Scientist: The target is a peptidase S26 domain-containing protein from Fusobacterium: MKRRDMRKKYVWFLFLILVIGTLQYKSRDYTINITRSLPLGIYHLEEASDIQLGDIVQFQLEKEKMDFLYDREYLPRIADTLLKIVAADSTNSEKIRIQNNSIFPILYIGNHNWGPILPADSKNRVVPQISLEEMKPKEGEYLLLSPVARSFDGRYWGSISKEKILKKATPILIF

The starting antibody Fv, numbered sequentially along each chain, is: VH: DVQLQESGPSLVKPSQTLSLTCSVTGDSISSRSWSWIRKFPGNRLEYMGYVDSSGKAIYNPSLKSRISITRDTSKNQYYLDLNSVTTEDTATYYCANRYLHYWGQGTLVTVSA VL: DIVLTQSPATLSVTPGNSVSLSCRASQSVIALVHWYQQKSHESPRLLIKAFGIEMSGIPSRFSGSGSGTDFTLSINSVETEDFGMYFCQQNVNFHYTFGGGTKLEIK

A model of the two together, with the target as the first chain:
């Protein structure tokens, strides 16, 4: 290969790197939800500086819990974050209750039915169980849920610390 | 407690620019997204748009050609400018946070010759 | 644009009775509908946030339900302080729209 031809290849590789870098920079404010626990679509991300009940938040769990999600195929390995709804904080933690008069315990927060607490997933594998106390957020904590009955969420891992929340999400295009 | 207060003229002539200020106390405006809403005679509400924590604004498409929402973080204020007003822009104007938890008391703006 | 149609426009009720206010979307908004109360000479007040989440300090007699296109605000045992306007609102696709409102008045 002639020296001039190598420089053209190098310029094209640098241009490609610049294009990829620009796309990555612009995409940082957006994410795609590919799990069914929330509406599939594109979400806009913003700083998590004022988290309110009903906000959709992007977060990570600790490595052991993230590995559990990947191993169970609850989360695809290309996803490094989760999206869930802030269902409770310290202002409504006392409204969290479990109603035991159905086939499965039903999680309520106030009048809102958040669905069952299931003993096993759709492949009949045992899922973690926690106490009501572990669900009740203290100051600086949130209970993160989805309204989907088989959502693997805070009804199984408990409330999480505010520091684990990365961004707030707003749906901008629902499929 | 977050509190919002609208200020500006109560009367604007057609074809002029309607300019309103929202003064925020109890929080920094750089930490949240802030919106403008208006209520027409007859109780119809319209979300006009918001400015996010980075200063980027998103507008209702019906207003996009004539609306501007800006902020001044040093004064802890954000602003509405609505150009080329007509009598159909007569409404009570509210400032609020983006998620509409906190509302100002509202200010009536009348557009008439 | 997503159009929200509220019905009825006016609902007359005797205190102590229960009521339901309807909000219908022109296309699916999933469960991303919010409910506001506005009493005379007051600013709107957020009652129920998306997914039926009750705001802090809202009386337990208020509840929100529905998904897709059909949404309901229920008030169990209406009290005299509840009379006023009620609005539904959606915020999908950055095009926030409000319903036309339901006036709750004493029968």
């Amino acid at each position: 290969m002639k020296r001039r031809d190598m420089r053209k290849k190098y310029v094209w590789f640098l241009f490609l790197i610049l294009v990829i870098g620009t796309l990555q920079y612009k995409s940082r404010d957006y994410t795609i939800n590919i799990t069914r626990s929330l509406p599939l679509g594109i979400y806009h991300l913003e700083e998590a500086s004022d988290i309110q009940l009903g906000d959709i938040v992007q977060f990570q769990l600790e490595k052991e819990k993230m590995d559990f999600l990947y191993d169970r195929e609850y989360l695809p390995r290309i996803a490094d974050t989760l999206l869930k709804i802030v269902a409770a904080d310290s202002t409504n933690s006392e409204k969290i209750r479990i109603q035991n008069n159905s086939i499965f315990p039903i999680l309520y927060i106030g009048n809102h039915n958040w669905g069952p607490i299931l003993p096993a997933d759709s492949k009949n594998r045992v899922v973690p169980q926690i106490s009501l106390e572990e669900m009740k957020p203290k100051e600086g904590e949130y209970l993160l849920l989805s309204p989907v009955a088989r959502s693997f969420d805070g009804r199984y891992w408990g409330s999480i610390s505010k520091e684990k929340i990365l961004k707030k999400a707003t749906p901008i295009l629902i499929f | 407690d977050v509190q919002l207060q609208e200020s500006g003229p109560s009367l604007v002539k057609p074809s002029q620019t309607l300019s309103l200020t929202c003064s925020v106390t109890g929080d920094s405006i750089s930490s949240r997204s802030w919106s403008w809403i208006r209520k027409f005679p007859g109780n119809r509400l319209e979300y006009m748009g918001y400015v996010d924590s980075s200063g980027k604004a998103i507008y209702n498409p019906s207003l996009k050609s004539r609306i501007s929402i800006t902020r001044d973080t040093s004064k802890n204020q954000y602003y509405l400018d609505l150009n080329s007003v007509t009598t159909e822009d007569t409404a009570t104007y509210y400032c609020a946070n983006r998620y509409l938890h906190y509302w100002g008391q509202g200010t009536l703006v009348t557009v008439s010759a | 644009d997503i159009v929200l149609t509220q019905s009825p426009a006016t609902l007359s009720v005797t205190p102590g009775n229960s009521v339901s206010l309807s909000c219908r979307a022109s296309q699916s908004v999933i469960a991303l509908v919010h409910w506001y109360q506005q009493k005379s000479h007051e600013s709107p007040r957020l009652l129920i946030k998306a997914f039926g989440i009750e705001m802090s300090g809202i009386p337990s007699r208020f509840s929100g339900s529905g998904s897709g296109t059909d949404f309901t605000l229920s008030i169990n045992s209406v009290e005299t302080e509840d009379f006023g306007m009620y609005f539904c609102q959606q915020n999908v696709n950055f095009h926030y729209t409000f319903g036309g409102g339901t006036k709750l008045e004493i029968k």

Nothing here has been made or assayed; all structures and binding effects are predictions.

What does heavy p.Arg32Trp + light p.Phe51Ser + light p.Ile53Met do?

Colleague: It is predicted to diminish binding. Originally, heavy Arg32 forms a salt bridge with target Asp50, while light Phe51 and Ile53 cover hydrophobic target residues, including Ile85 and Trp114. The variant cannot be placed reliably, so its contacts are unknown.

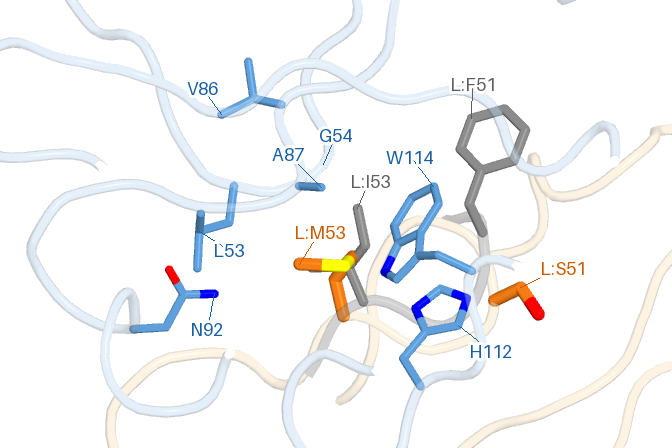
Light p.Phe51Ser + p.Ile53Met near target Leu53, His112 and Trp114, with old side chains gray, new ones orange and target residues blue. In every panel, a dashed line is a polar contact in that particular model; the text follows the consensus of the predictions, so the two can differ.

Scientist: And heavy p.Tyr102Arg?

Colleague: Predicted affinity is essentially unchanged. Neither residue holds a contact with the target, and losses elsewhere, including light Lys49's salt bridge to target Asp55, appear tolerable.

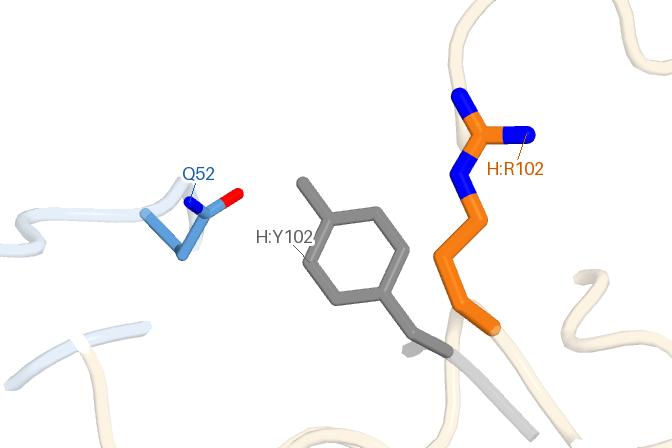
Heavy p.Tyr102Arg with target Gln52.

Scientist: What about heavy p.Arg98Tyr + light p.Lys49Asn + light p.Asn91Thr?

Colleague: That is a poorer predicted binder, with no dependable pose. Heavy Arg98 and light Lys49 pair with target Glu46 and Asp55, whereas light Asn91 only grazes target Pro171. Removing two positive charges facing acidic residues may be the cost.

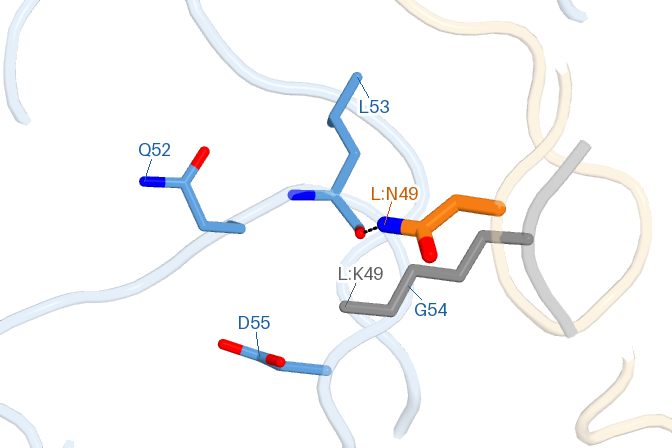
Light p.Lys49Asn beside target Gln52 through Asp55.

Scientist: How does heavy p.Ser53Ala + light p.Val92Leu fare?

Colleague: It is expected to help, and replaces the starting design as the reference. The longer light Leu92 rests against target Pro171, which valine only brushes, and heavy Ala53 just reaches target Ser49. The pose also shifts, so neither mutation earns sole credit.

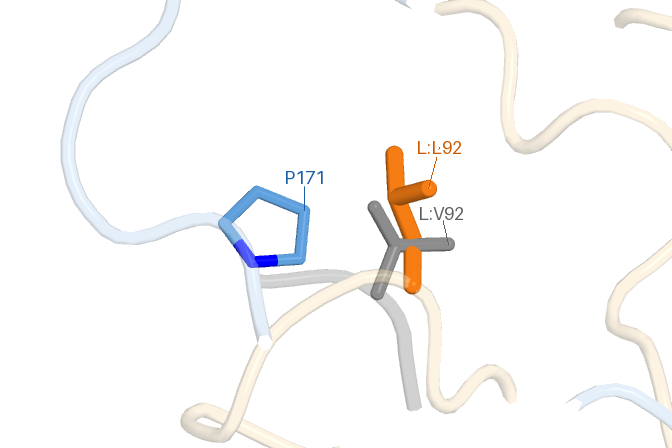
Light p.Val92Leu by target Pro171, with the old binder laid onto the new pose.

Scientist: Then light p.Phe51Leu + p.Ile53Leu + p.Asn93Leu?

Colleague: Predicted affinity increases, and all three carry forward. Light Leu93 lies along the target strand from Pro171 to Ile174, which asparagine scarcely reaches. Light Leu51 keeps target His112 and Trp114 but loses Gly54 and Ile85, and light Leu53 stays on target Leu53. Matching a nonpolar strand with a nonpolar side chain plausibly contributes.

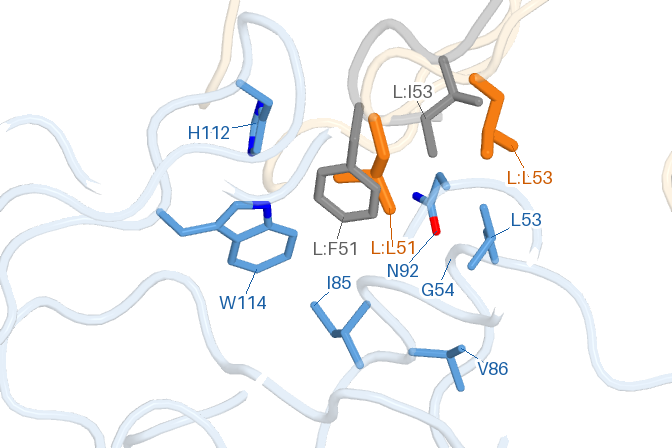
Light p.Phe51Leu + p.Ile53Leu among target Leu53, Ile85, His112 and Trp114.

Scientist: What does heavy p.Arg98Lys do?

Colleague: It is predicted to boost binding and joins the reference. Like arginine, lysine pairs with target Glu46 and sits near the positive target Lys168, but it loses the hydrogen bond to target Thr170. These contacts don't explain the gain.

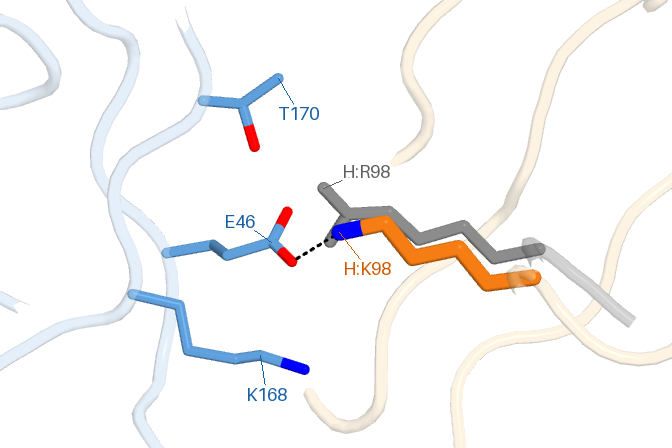
Heavy p.Arg98Lys with target Glu46, Lys168 and Thr170.

Scientist: And heavy p.Tyr99Glu + light p.Leu51Phe?

Colleague: The pair is expected to hurt. Heavy Tyr99 hydrogen-bonds to target Asp55 and Lys168. Glutamate makes a salt bridge with that lysine but brings negative charge close to target Asp50 and Asp55. Repulsion may outweigh the wider packing of light Phe51.

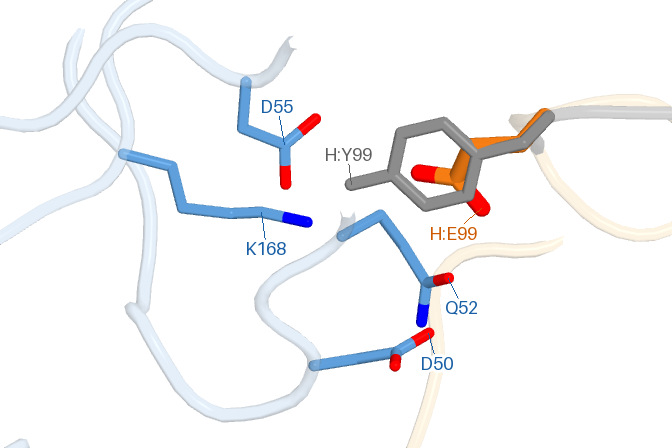
Heavy p.Tyr99Glu among target Asp50, Gln52, Asp55 and Lys168.

Scientist: How about heavy p.Arg32Tyr + p.Asp52Tyr?

Colleague: Predicted affinity decreases sharply. In the reference, heavy Arg32 pairs with target Asp50, and heavy Asp52 lies against target Glu46 despite their like charges. Two bulky rings may fit poorly here, but no trustworthy pose is available to show it.

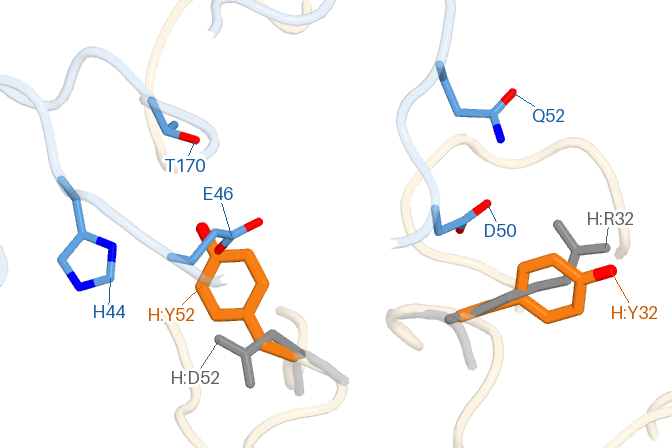
Heavy p.Arg32Tyr + p.Asp52Tyr near target Glu46 and Asp50, with the variant laid onto the earlier pose.

Scientist: What happens with light p.Leu53Ile + p.Leu92Val + p.Leu93Asn?

Colleague: Restoring these starting residues gives a far poorer predicted binder, in a shifted pose. Light Ile53 and Val92 still pack against the target, but light Asn93 merely skims the strand that leucine covers. That lost hydrophobic contact is a likely cause, though it isn't isolated.

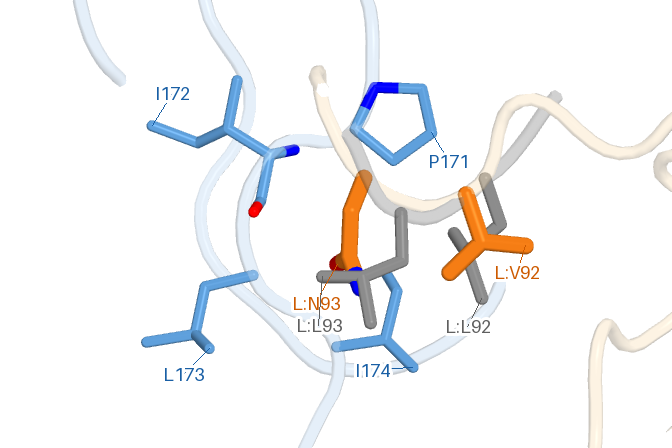
Light p.Leu92Val + p.Leu93Asn along target Pro171 through Ile174, with the old binder laid onto the new pose.

Scientist: And light p.Leu51Ser + p.Leu92Gly?

Colleague: This is predicted to diminish binding greatly. Light Ser51 trades packing against target Trp114 for contact and a hydrogen bond with target His112, while light Gly92 gives up target Ile174. A polar bond probably cannot repay the burial of two leucines.

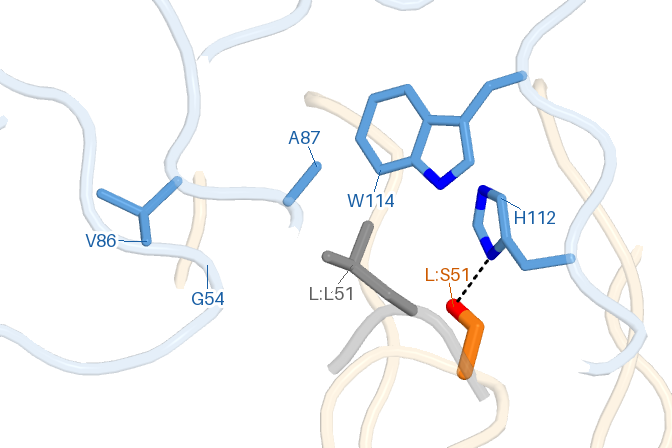
Light p.Leu51Ser near target His112 and Trp114.

Scientist: What of heavy p.Ile58Leu + light p.Leu51Phe?

Colleague: It is a better predicted binder and becomes the reference. Heavy residue 58 meets target His44 either way, while light Phe51 extends from target Trp114 to Ile85 and His112. Heavy Ser33 and Tyr99 also gain hydrogen bonds to target Asp50. The ring's broader coverage may help, which casts further suspicion on heavy Glu99 in the earlier pairing.

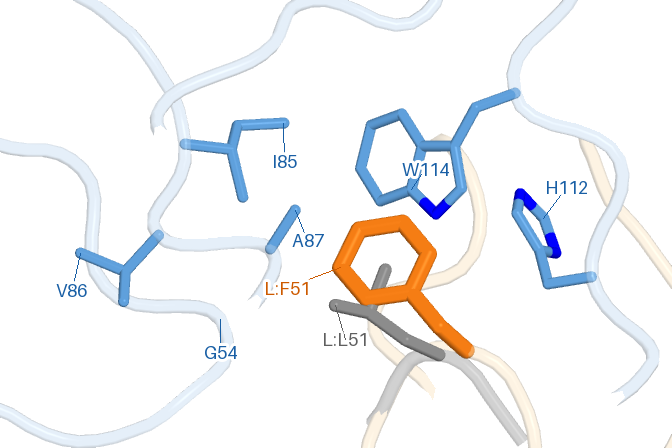
Light p.Leu51Phe with target Ile85, His112 and Trp114.

Scientist: How does light p.Gln27Val + p.Leu92Arg compare?

Colleague: It is expected to hurt substantially. Light Val27 loses a glancing contact with target Ile174, and light Arg92 only grazes that residue, where leucine packs. A charged side chain seems ill suited to this nonpolar patch.

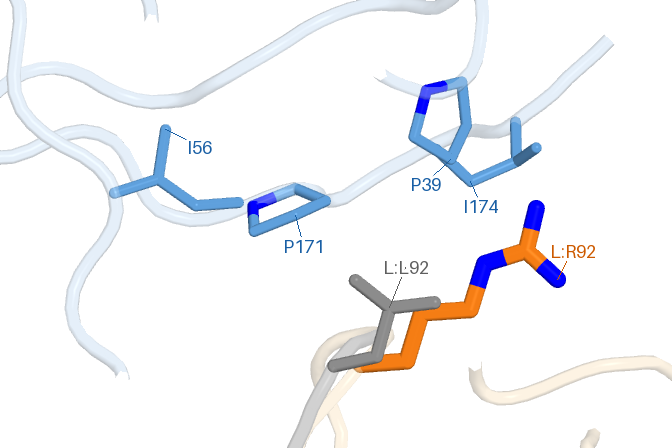
Light p.Leu92Arg near target Pro39, Pro171 and Ile174.

Scientist: And heavy p.His101Asp?

Colleague: Predicted binding stays about level, so the reference stands. Histidine's contact with target Gln52 disappears, as does heavy Arg32's salt bridge to target Asp50, suggesting neither is essential.

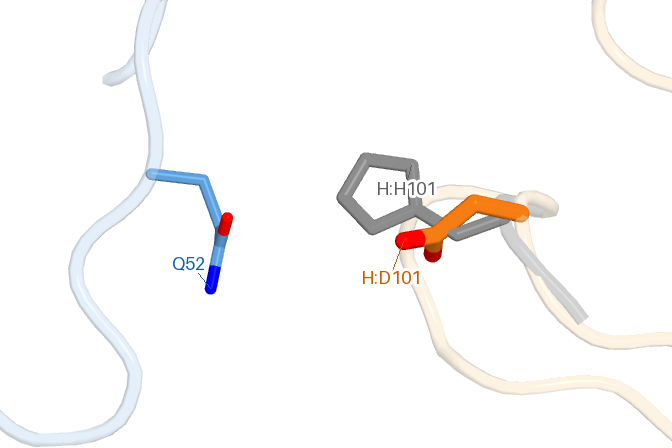
Heavy p.His101Asp beside target Gln52.

Scientist: What about light p.Ala31Val?

Colleague: Predicted affinity decreases. Valine presses against target His112, which alanine hardly meets, and heavy Ser33 loses its backbone hydrogen bond to target Asp50. Crowding is possible, but the contacts give no clear explanation.

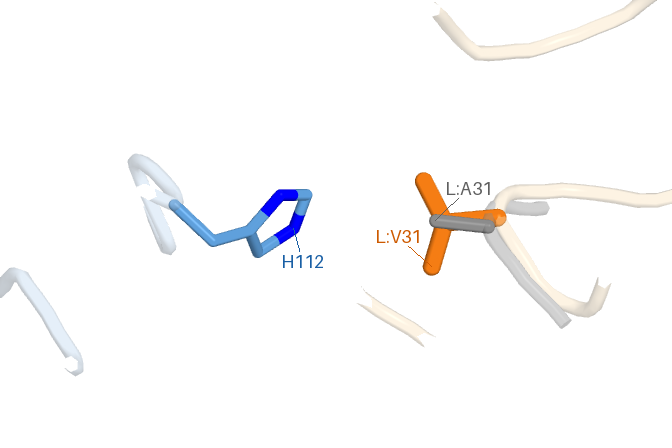
Light p.Ala31Val beside target His112.

Scientist: And light p.Leu53Ile alone?

Colleague: It makes little predicted difference and isn't kept. Both isomers sit against target Leu53. This points to light positions 92 and 93 as the source of the loss in the triple reversion.

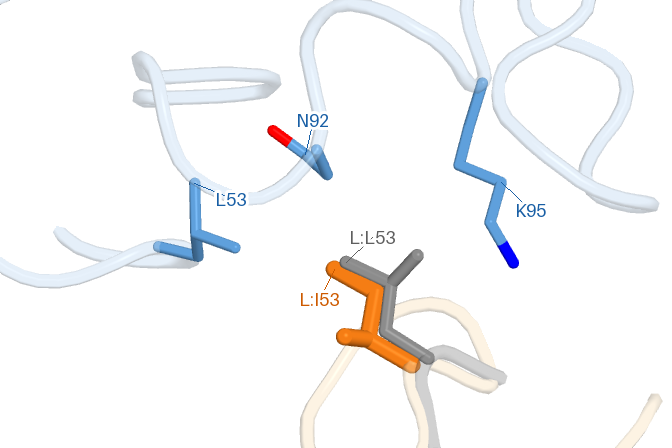
Light p.Leu53Ile with target Leu53, Asn92 and Lys95.

Scientist: What does heavy p.Tyr50Val do?

Colleague: It is expected to be roughly neutral, and tyrosine stays. Valine gives up both packing and a hydrogen bond with target Glu46, so those contacts appear dispensable.

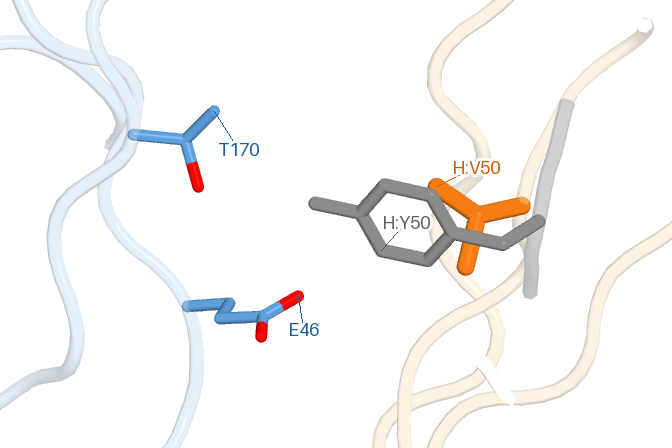
Heavy p.Tyr50Val near target Glu46 and Thr170.

Scientist: And the trial of heavy p.Tyr99Gly + light p.Ile30Leu + light p.Leu32Phe?

Colleague: Predicted affinity barely moves, leaving the reference in place. Heavy Gly99 loses all of tyrosine's contacts. Light Leu30 keeps target Pro39 and Pro147 but releases Ile85, while light residue 32 moves from target Gly54 to Ile56 and Ile85. Gains and losses may cancel.

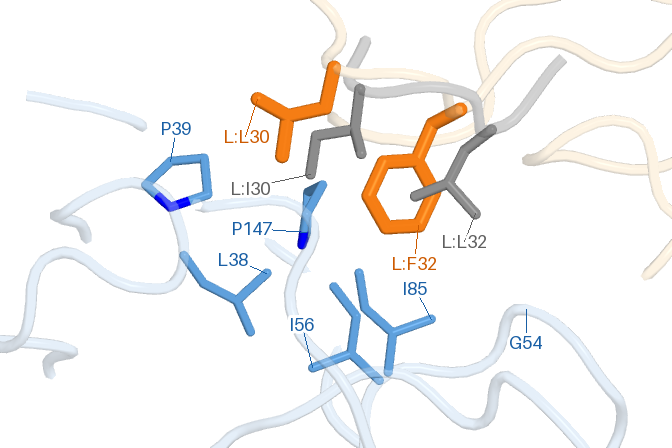
Light p.Ile30Leu + p.Leu32Phe among target Pro39, Ile56, Ile85 and Pro147.

Scientist: Which design is best overall?

Colleague: The one carrying heavy p.Ser53Ala + p.Ile58Leu + p.Arg98Lys and light p.Ile53Leu + p.Val92Leu + p.Asn93Leu. It is a far better predicted binder than the start, with a confidently modelled interface: VH: DVQLQESGPSLVKPSQTLSLTCSVTGDSISSRSWSWIRKFPGNRLEYMGYVDASGKALYNPSLKSRISITRDTSKNQYYLDLNSVTTEDTATYYCANKYLHYWGQGTLVTVSA VL: DIVLTQSPATLSVTPGNSVSLSCRASQSVIALVHWYQQKSHESPRLLIKAFGLEMSGIPSRFSGSGSGTDFTLSINSVETEDFGMYFCQQNLLFHYTFGGGTKLEIK

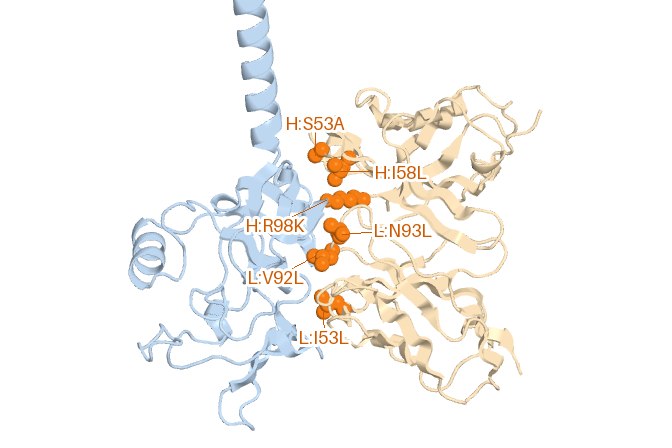
The final complex, with the target pale blue, the binder pale orange and side chains that differ from the start as orange spheres.

Scientist: So what does this target want from a binder?

Colleague: The predictions favor hydrophobic coverage by the light chain: leucines at 92 and 93 along target Pro171 to Ile174, phenylalanine at 51 against target Ile85, His112 and Trp114, and leucine or isoleucine at 53. Light position 31 does better with alanine than valine.

The heavy chain faces a more acidic surface. There the predictions favor lysine over arginine at 98, opposite target Glu46. Heavy Arg32 is worth retaining, since both combinations placing a ring there fare worse, while heavy positions 50, 101 and 102 tolerate the mutations tried.

Although the evidence comes from combined mutations, the predictions argue against glutamate at heavy 99, serine at light 51, glycine or arginine at light 92, and asparagine at light 93.